# Antibody Fv mutations against a Flavobacteriales ABC transporter permease

The starting design is an antibody Fv modelled against an ABC transporter permease from Flavobacteriales, possibly just one domain of it. Structures and binding effects here all come from computation, with nothing measured.

Target: MGRSSRSIAIQNYLPHRDPMLMVDIISEISNEAVSTTFLIEEDNIFVSKGELQEVALIENAAQTCAAIVGQSFFFDENDNERENVRVLGFISSIKRVSIKRLPKVGEEIVTKGILVSKVDSGETVICVMQVSTLLGDIEIMNAELNLFLQKQ

Starting design: VH: QVHLVQSGSELKKPGASVKVSCKASGYTKTPHSMKWVRQAPGQGLEWMGWINTINREPAYAQGFTGRFVFSLDTSVDTAFLEISSLKTEDTGIYYCATNIRQSQGKGILGRTKLEVWGRGTLVTVSS VL: QSVLTQPPSASGTPGQSVNISCSGSSSNFKSNLVYWYQQLPGTAPKLLIYRINLRASGVPDRFSGSKSDTSASLAISGLRSEDEADYYCATIDTEEPQYLFGGGTKLTVL

Folding the sequences together gives this model.
């Protein structure tokens, strides 16, 4: 069973910090799937004319997917948090991106990532993720992402 | 902790210009936004707009798209509000504000909001 | 021409509860960006509530917020004399994304 509904310090899953952090809450996480939420605020650096721009939607998706893959760096097999772990993550490629609309300031998006495949060498992880972003019941973005994560 | 220091009060005549400063100080982060709010004497709060300190782009509220200019110094730790062609109805207190997102320690999901305000700069426009 | 309407005044006695209302259009309250500010005499505003019902850092839990389709409400329980202040709601309209303040409510604690 995953780590759903538990309070999790986001900085322990993601190396990103303000202003580049594009995830507010990890609402559910397991070894194969992750769900996050993100509220679009007016002073987000990627907001233009009241809308969150495409690059930030993709960054939100990448950060969401990186959390699922990075958890093996931060937690042992007994779900105990390891100390002093830092992870660096990159989007190595983006496939099949579809963006149907941009979320507006004041809207909350839910992004769901599903692990398709993973190569784990202990120090690095290369993975393929399928990701979708919803506004209410409406999907506004989907993509396939290839991620590279490295323990620092 | 971010601390916003605003310039001192100004007494001006109609038709003049004024430039109010708001300097961010604090040790951990340069603010990525600076908001401006006006409060006329005995009146409520009025949103003027904000400036993005990363790309230096201002956004003005309706009614503030003419004589009002937001800008930043080269170090981006000081924001400026310039008002040209001053009118008596421009009399009021001008506040700057910024948002800080704080992560809690272990076991805390999400970030709490801390909003920092300057003490305000009184601008008085009278003949 | 979006205007957030608040009663100009409200009052209560120590220990009681008070609600301060904030009315607008449905587009004013479609967003999750609903704020409440406290302004003590002679001071700058202080953020109390953001995102409808989340308390800013250092704000006691006797302050709470809620929203309906066309309104927001600030509830203050266990009133204290130090709660005597002006209170402002604010929101960001999703159709015309700009920050709107209410006219303010002067709270008196008798």
């Amino acid at each position: 069973m995953g780590r759903s509904s538990r309070s999790i310090a986001i900085q322990n899953y993601l190396p990103h910090r303000d202003p580049m952090l594009m995830v507010d809450i990890i609402s559910e996480i397991s070894n194969e799937a992750v769900s996050t939420t993100f509220l679009i605020e007016e002073d987000n650096i990627f907001v233009s004319k009241g809308e969150l721009q495409e690059v930030a939607l993709i960054e939100n998706a990448a950060q969401t997917c990186a959390a699922i893959v990075g958890q093996s760096f931060f937690f042992d097999e007994n779900d105990n948090e390891r100390e002093n772990v830092r992870v660096l993550g990159f989007i190595s490629s983006i496939k099949r991106v579809s963006i149907k609309r941009l979320p507006k300031v004041g809207e909350e998006i839910v992004t769901k990532g599903i692990l398709v495949s993973k190569v784990d060498s202990g120090e690095t992880v290369i993975c393929v993720m399928q990701v979708s972003t919803l506004l209410g019941d409406i999907e506004i973005m989907n993509a396939e992402l290839n991620l590279f994560l490295q323990k620092q | 902790q971010v601390h916003l220091v605003q310039s001192g009060s100004e007494l001006k005549k109609p038709g003049a210009s004024v430039k109010v400063s708001c300097k961010a100080s604090g040790y951990t982060k340069t603010p990525h936004s600076m908001k401006w709010v006006r409060q006329a004497p005995g009146q409520g709060l009025e949103w003027m707009g904000w400036i993005n300190t990363i790309n230096r782009e201002p956004a003005y509220a309706q009614g503030f798209t003419g004589r009002f200019v937001f800008s930043l110094d080269t170090s981006v730790d000081t924001a400026f509000l310039e008002i040209s062609s001053l009118k008596t109805e421009d009399t009021g207190i001008y506040y700057c504000a910024t948002n800080i997102r704080q992560s809690q320690g272990k076991g805390i999901l999400g970030r709490t909001k801390l909003e920092v305000w300057g003490r305000g700069t009184l601008v008085t426009v009278s003949s | 021409q979006s205007v957030l309407t608040q009663p100009p005044s409200a009052s209560g006695t120590p220990g009681q509860s008070v609600n301060i209302s904030c009315s607008g259009s449905s587009s004013n309250f479609k967003s999750n960006l609903v704020y409440w500010y406290q302004q003590l005499p002679g001071t700058a505003p202080k953020l109390l509530i953001y995102r409808i019902n989340l308390r800013a850092s250092g704000v006691p839990d006797r302050f709470s917020g809620s929203k309906s389709d066309t309104s927001a409400s600030l509830a203050i329980s266990g009133l204290r004399s130090e709660d005597e202040a002006d209170y402002y709601c604010a929101t960001i309209d999703t159709e015309e994304p700009q920050y709107l303040f209410g006219g303010g409510t002067k709270l008196t604690v008798l």

Numbering is sequential along each chain. HC and LC mark the antibody's heavy and light chains, and unprefixed residues belong to the target.

In CDR-H3, HC R101, HC R111 and HC K113 form salt bridges among D18, D24 and E41, while HC L109 rests against I8, I25 and I26. HC S33 and HC N99 hydrogen-bond to D43, and HC K35 pairs with E42. The light chain covers L39, V105 and G106.

## HC G105L, HC I108Y, HC L109I and LC I92N

This mutant is far less likely to bind, by the model, and cannot be placed reliably. In CDR-H3, HC G105 and HC I108 originally only graze the target, whereas HC L109 meets three isoleucines. Reshaping that leucine, or making LC I92 polar beside V105, could weaken hydrophobic contact. The starting design remains the running best.

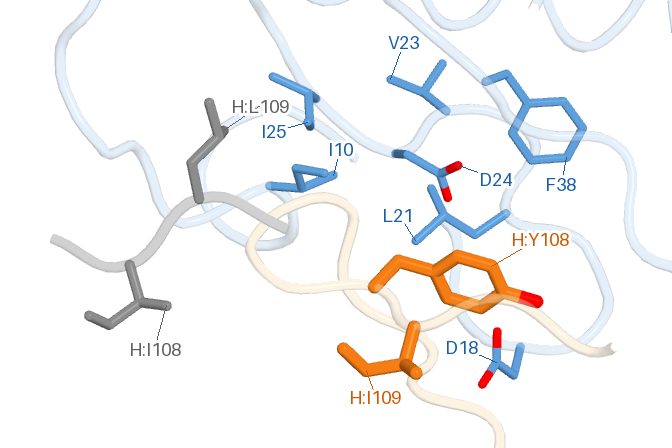
HC L109I and HC I108Y overlaid on the earlier pose near I10, L21 and I25, with old side chains gray, new ones orange and target residues blue. These views use one predicted model apiece and draw its polar contacts as dashes; the description keeps to bonds found in a majority of the models.

## HC H32I, HC L109Y and HC G110S

Predicted affinity is much lower, and the mutations are dropped. HC H32 in CDR-H1 originally lies against I45, and HC G110 skims I8, I10 and D24. Tyrosine may be too bulky for the HC L109 site, but without a dependable pose this is only an inference.

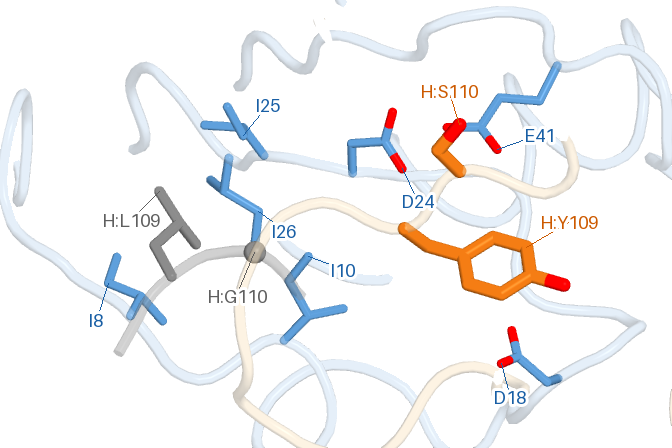
HC L109Y and HC G110S overlaid on the earlier pose near I8, D24, I25 and I26.

## HC H32Y, HC I108F, LC S31T and LC N32P

The combination is predicted to be strongly deleterious and is set aside. It enlarges HC H32 beside I45, HC I108 near I8 and LC S31 against G106. Proline also lacks the hydrogen-bond donors that LC N32 offers to G106. No trustworthy complex emerges to show which change matters.

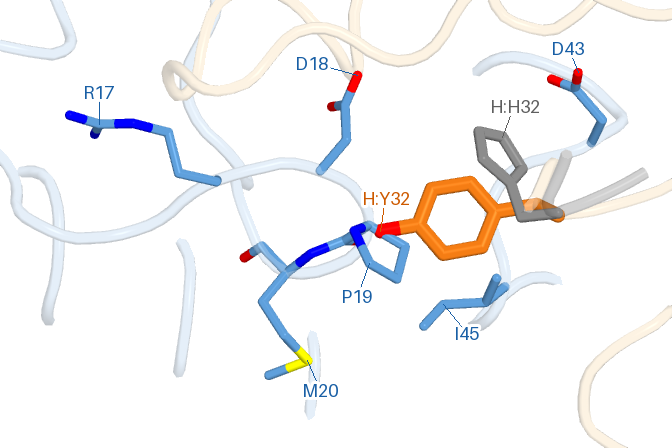
HC H32Y overlaid on the earlier pose near P19, M20 and I45.

## HC R101H, HC G110N and LC L33S

By the model, this mutant is much less likely to bind, and its position is uncertain. Histidine is shorter than HC R101 and mostly neutral, a poor substitute in salt bridges to D24 and E41. Serine probably cannot cover L39, E41, V105 and G106 as LC L33 does from CDR-L1. The running best is unchanged.

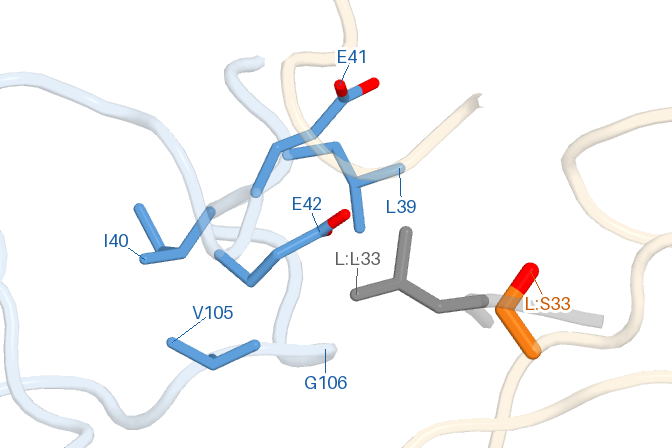
LC L33S overlaid on the earlier pose near L39, E41, V105 and G106.

## HC S33N, HC N52A, HC R111S and LC R51F

Predicted affinity is far lower, with no reliable pose, so nothing is kept. Two positive charges go at once: HC R111, paired with D18 and D24, and LC R51 in CDR-L2, paired with E108. That is plausibly costly on an acidic surface, though the hydrogen bond from HC S33 to D43 may also suffer.

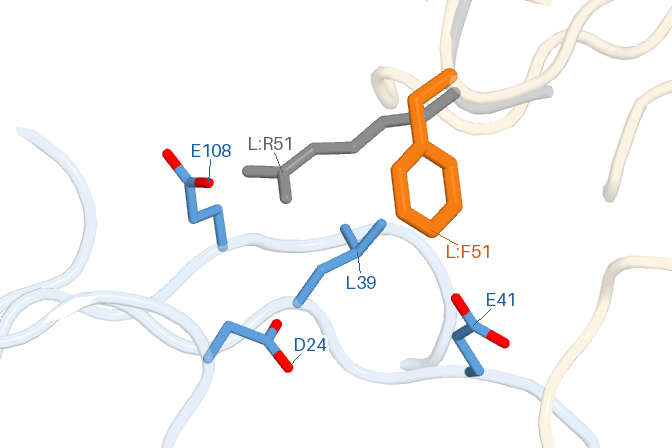
LC R51F overlaid on the earlier pose near D24, L39, E41 and E108.

## HC L109S, LC Y35F and LC I92E

These mutations are predicted to be highly deleterious together and are discarded. Serine removes most of the hydrophobic surface of HC L109, and glutamate at LC 92 would put a negative charge beside E42, which LC Y35 also skims. The model finds no convincing placement to confirm either explanation.

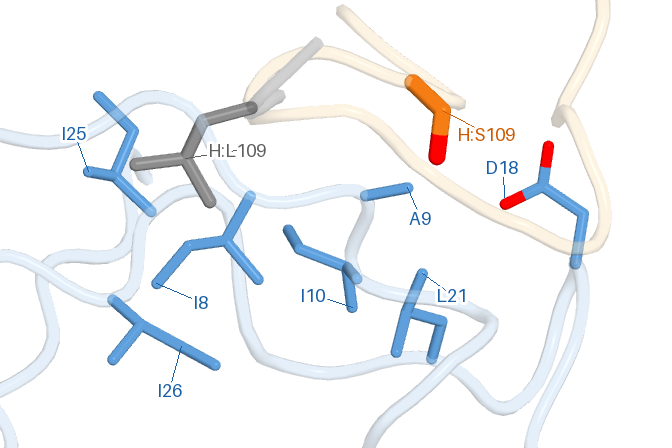
HC L109S overlaid on the earlier pose near I8, I25 and I26.

## HC Q104S, HC G110L, LC N32P and LC P97Y

Predicted affinity is higher, and this mutant becomes the running best. HC L110 reaches I10, Q11 and L21, where glycine offered little. In CDR-L3, LC Y97 keeps the G50 contact and adds K104 and V105. LC P32 still meets L39 but loses the hydrogen bonds to G106, and HC 104 makes no lasting contact as either residue. Nearby, HC R101 trades D24 for D43.

The added packing probably drives the gain, though no mutation is isolated. LC N32P, also part of an earlier rejected mutant, is evidently tolerable in this setting.

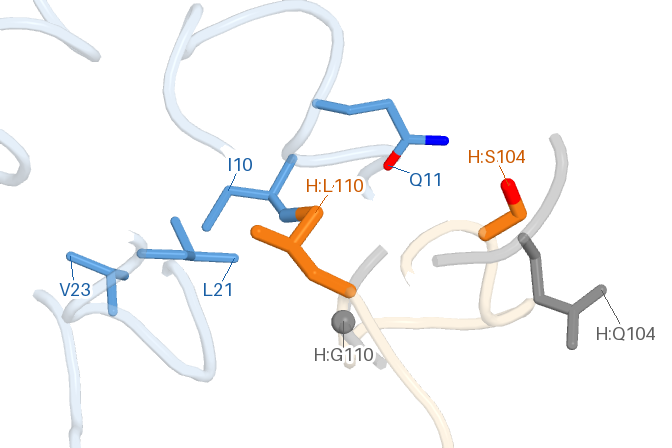
HC G110L and HC Q104S near I10, Q11, L21 and V23, with the old binder overlaid on the new pose.

## HC G107S, HC L110S, HC R111T and LC Y99V

This mutant is far less likely to bind, by the model, and is not carried forward. Serine gives up the new leucine's bulk, threonine cannot form the salt bridges of HC R111 to D18 and D24, and valine lacks the hydroxyl LC Y99 offers to E42. With no credible pose, these losses cannot be ranked.

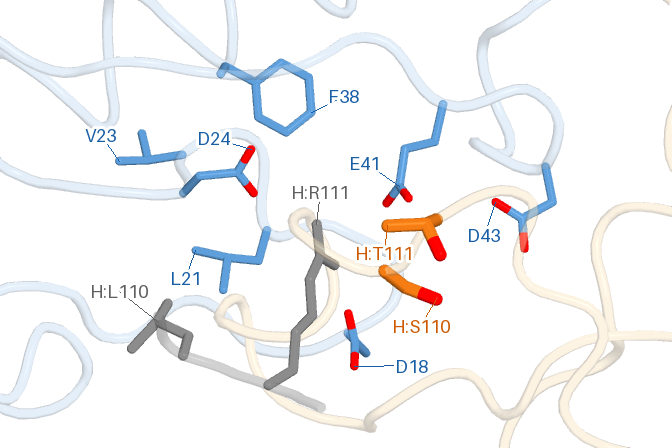
HC L110S and HC R111T overlaid on the earlier pose near D18, L21, V23 and D24.

## HC H32Y and HC R101W

The pair is predicted to be beneficial and joins the running best. HC W101 lies against E41, replacing arginine's salt bridges to E41 and D43. HC Y32 only brushes I45, where histidine contacted both P19 and I45. Around them, HC P31 picks up I45, HC K35 switches from E42 to D43, HC L110 exchanges I10 for I26, and HC R111 loses D18.

These contacts do not clearly explain the gain. HC 101 evidently need not be charged, and tryptophan's broad ring may supply packing that the earlier histidine could not.

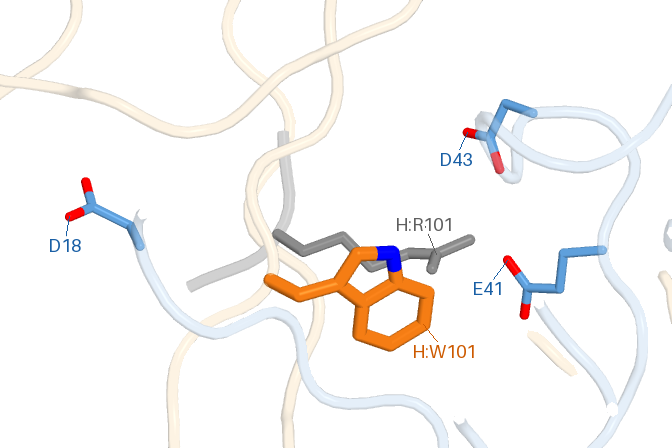
HC R101W beside D18, E41 and D43.

## HC K29W, HC P31L, LC P32M and LC Y97F

Predicted affinity is sharply lower, and the running best stands. HC K29 has no persistent contact to lose, but HC P31 meets M20 and I45, and LC P32 meets L39. Replacing both prolines may loosen their CDR loops, while LC Y97 loses only its hydroxyl. The pose is too uncertain to tell.

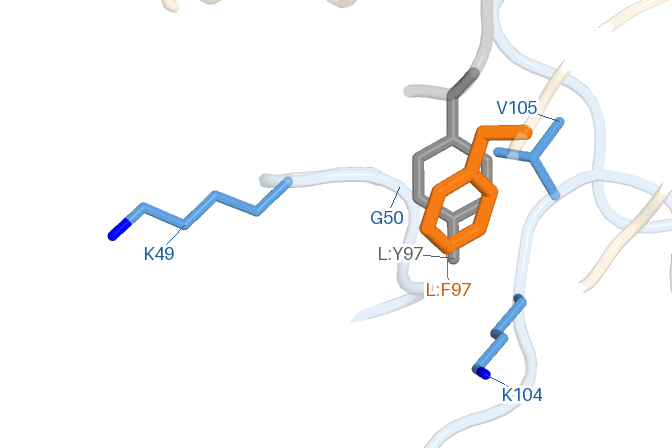
LC Y97F beside K49, G50, K104 and V105.

## HC N99S and HC L109Q

The model makes this pair much less likely to bind and gives it no dependable pose, so it is dropped. Serine may be too short to keep the hydrogen bond from HC N99 to D43. Glutamine puts a polar amide where HC L109 contacts I25.

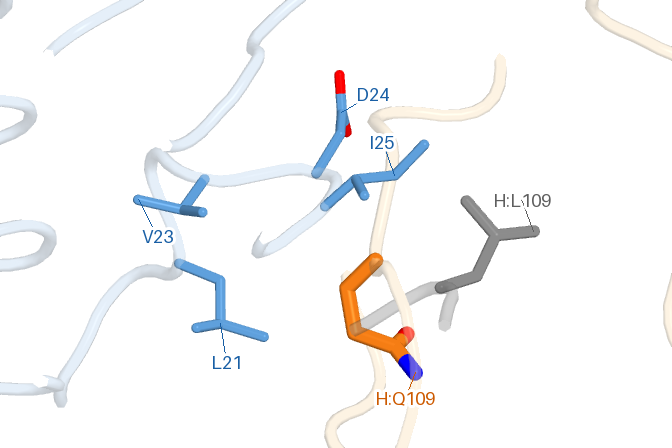
HC L109Q overlaid on the earlier pose near L21, V23, D24 and I25.

## HC G107E and LC Y99I

This mutant is predicted to be severely deleterious and is rejected. Isoleucine cannot reproduce the hydrogen bond from LC Y99 to E42. HC G107 has no stable contact, but glutamate could restrict CDR-H3 or be repelled by the acidic surface. No reliable placement separates these possibilities.

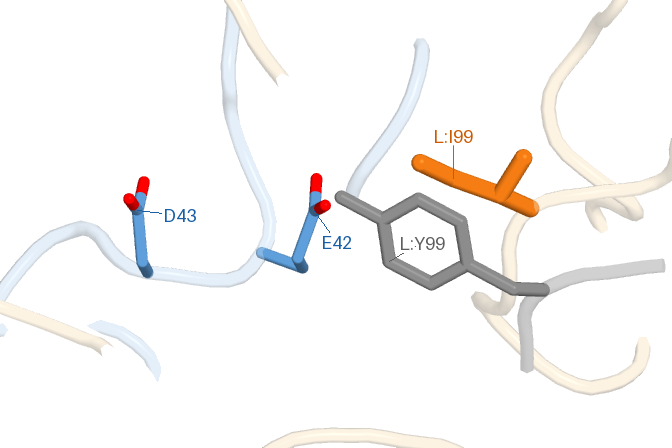
LC Y99I beside E42 and D43.

## HC K29N, HC R111F and LC Y97V

Predicted affinity is again much lower, the pose is unresolved, and the running best stays. HC R111 pairs with D24, hydrogen-bonds to the L21 backbone and lies against L21 and F38. Phenylalanine could supply only the packing. Valine also shortens the reach of LC Y97 toward G50 and V105.

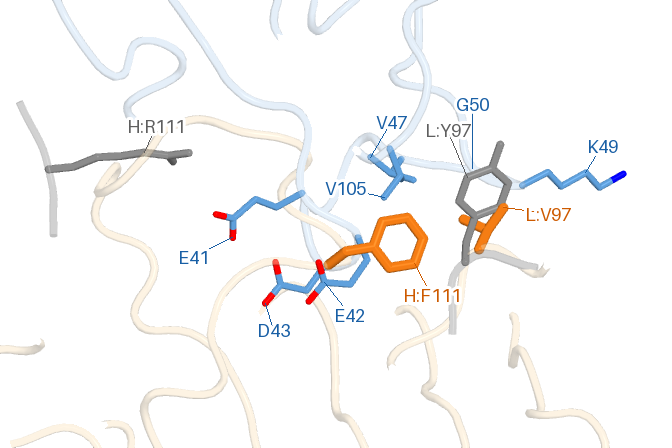
HC R111F and LC Y97V overlaid on the earlier pose, with E41, D43, G50 and V105 among the residues drawn.

## HC I54L, HC S103I and LC I92F

This mutant is more likely to bind, by the model, and becomes the running best. LC F92 keeps the E42 contact and adds V105. In CDR-H2, HC L54 meets F46 where isoleucine met I45. HC I103 only grazes Q11 and D18, much as serine grazed L21. HC L110 regains I10 and LC T94 reaches V105, while LC L33 loses L39.

Better hydrophobic coverage is a plausible cause, consistent with polar residues at LC 92 appearing only in rejected mutants.

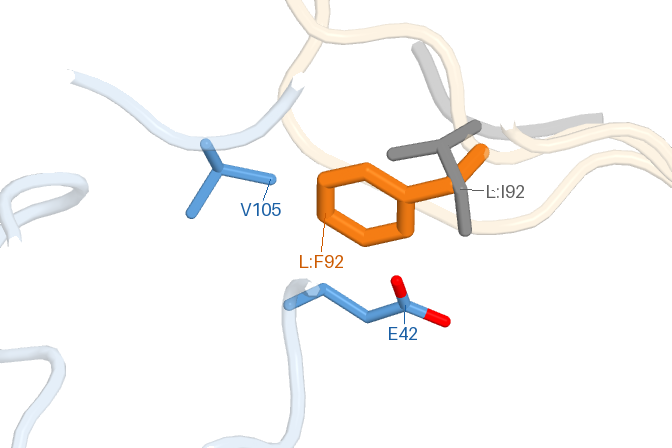
LC I92F beside E42 and V105, with the old binder overlaid on the new pose.

## The resulting design

The last mutant is the best overall, with a confidently modelled interface and much higher predicted affinity than the start. It carries HC H32Y, HC I54L, HC R101W, HC S103I, HC Q104S, HC G110L, LC N32P, LC I92F and LC P97Y.

Final design: VH: QVHLVQSGSELKKPGASVKVSCKASGYTKTPYSMKWVRQAPGQGLEWMGWINTLNREPAYAQGFTGRFVFSLDTSVDTAFLEISSLKTEDTGIYYCATNIWQISGKGILLRTKLEVWGRGTLVTVSS VL: QSVLTQPPSASGTPGQSVNISCSGSSSNFKSPLVYWYQQLPGTAPKLLIYRINLRASGVPDRFSGSKSDTSASLAISGLRSEDEADYYCATFDTEEYQYLFGGGTKLTVL

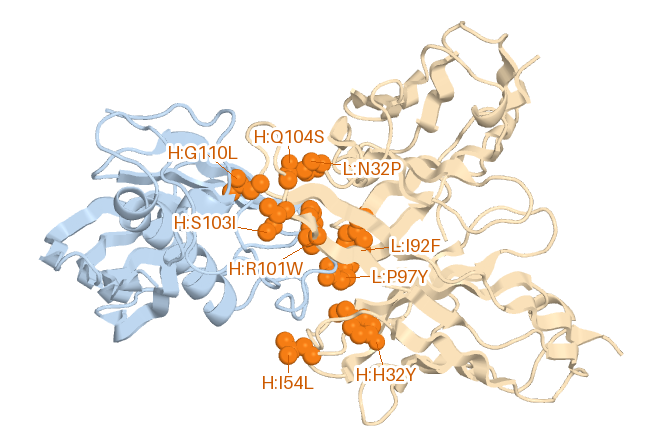
The whole final complex, with the target pale blue, the binder pale orange and side chains that differ from the start as orange spheres.

## What the target wants from a binder

The predictions favor charged and polar partners for the target's acidic residues. D24 pairs with HC R111 and LC R51, and E41 with HC K113 and LC R51. E42 takes hydrogen bonds from LC Y35 and LC Y99, while D43 engages HC K35 and HC N99.

Around this core, they favor hydrophobic side chains: leucines at HC 109 and HC 110 against I25, I10, V23 and I26, leucine at HC 54 against F46, and aromatics at LC 92 and LC 97 against V105. Tryptophan is accommodated at HC 101 beside E41.

They argue against replacing HC L109 or HC R111, removing the tyrosine at LC 99 or LC 97, and putting polar residues at HC 110 or LC 92. Every mutant combines several mutations, so these preferences are inferred from recurring patterns.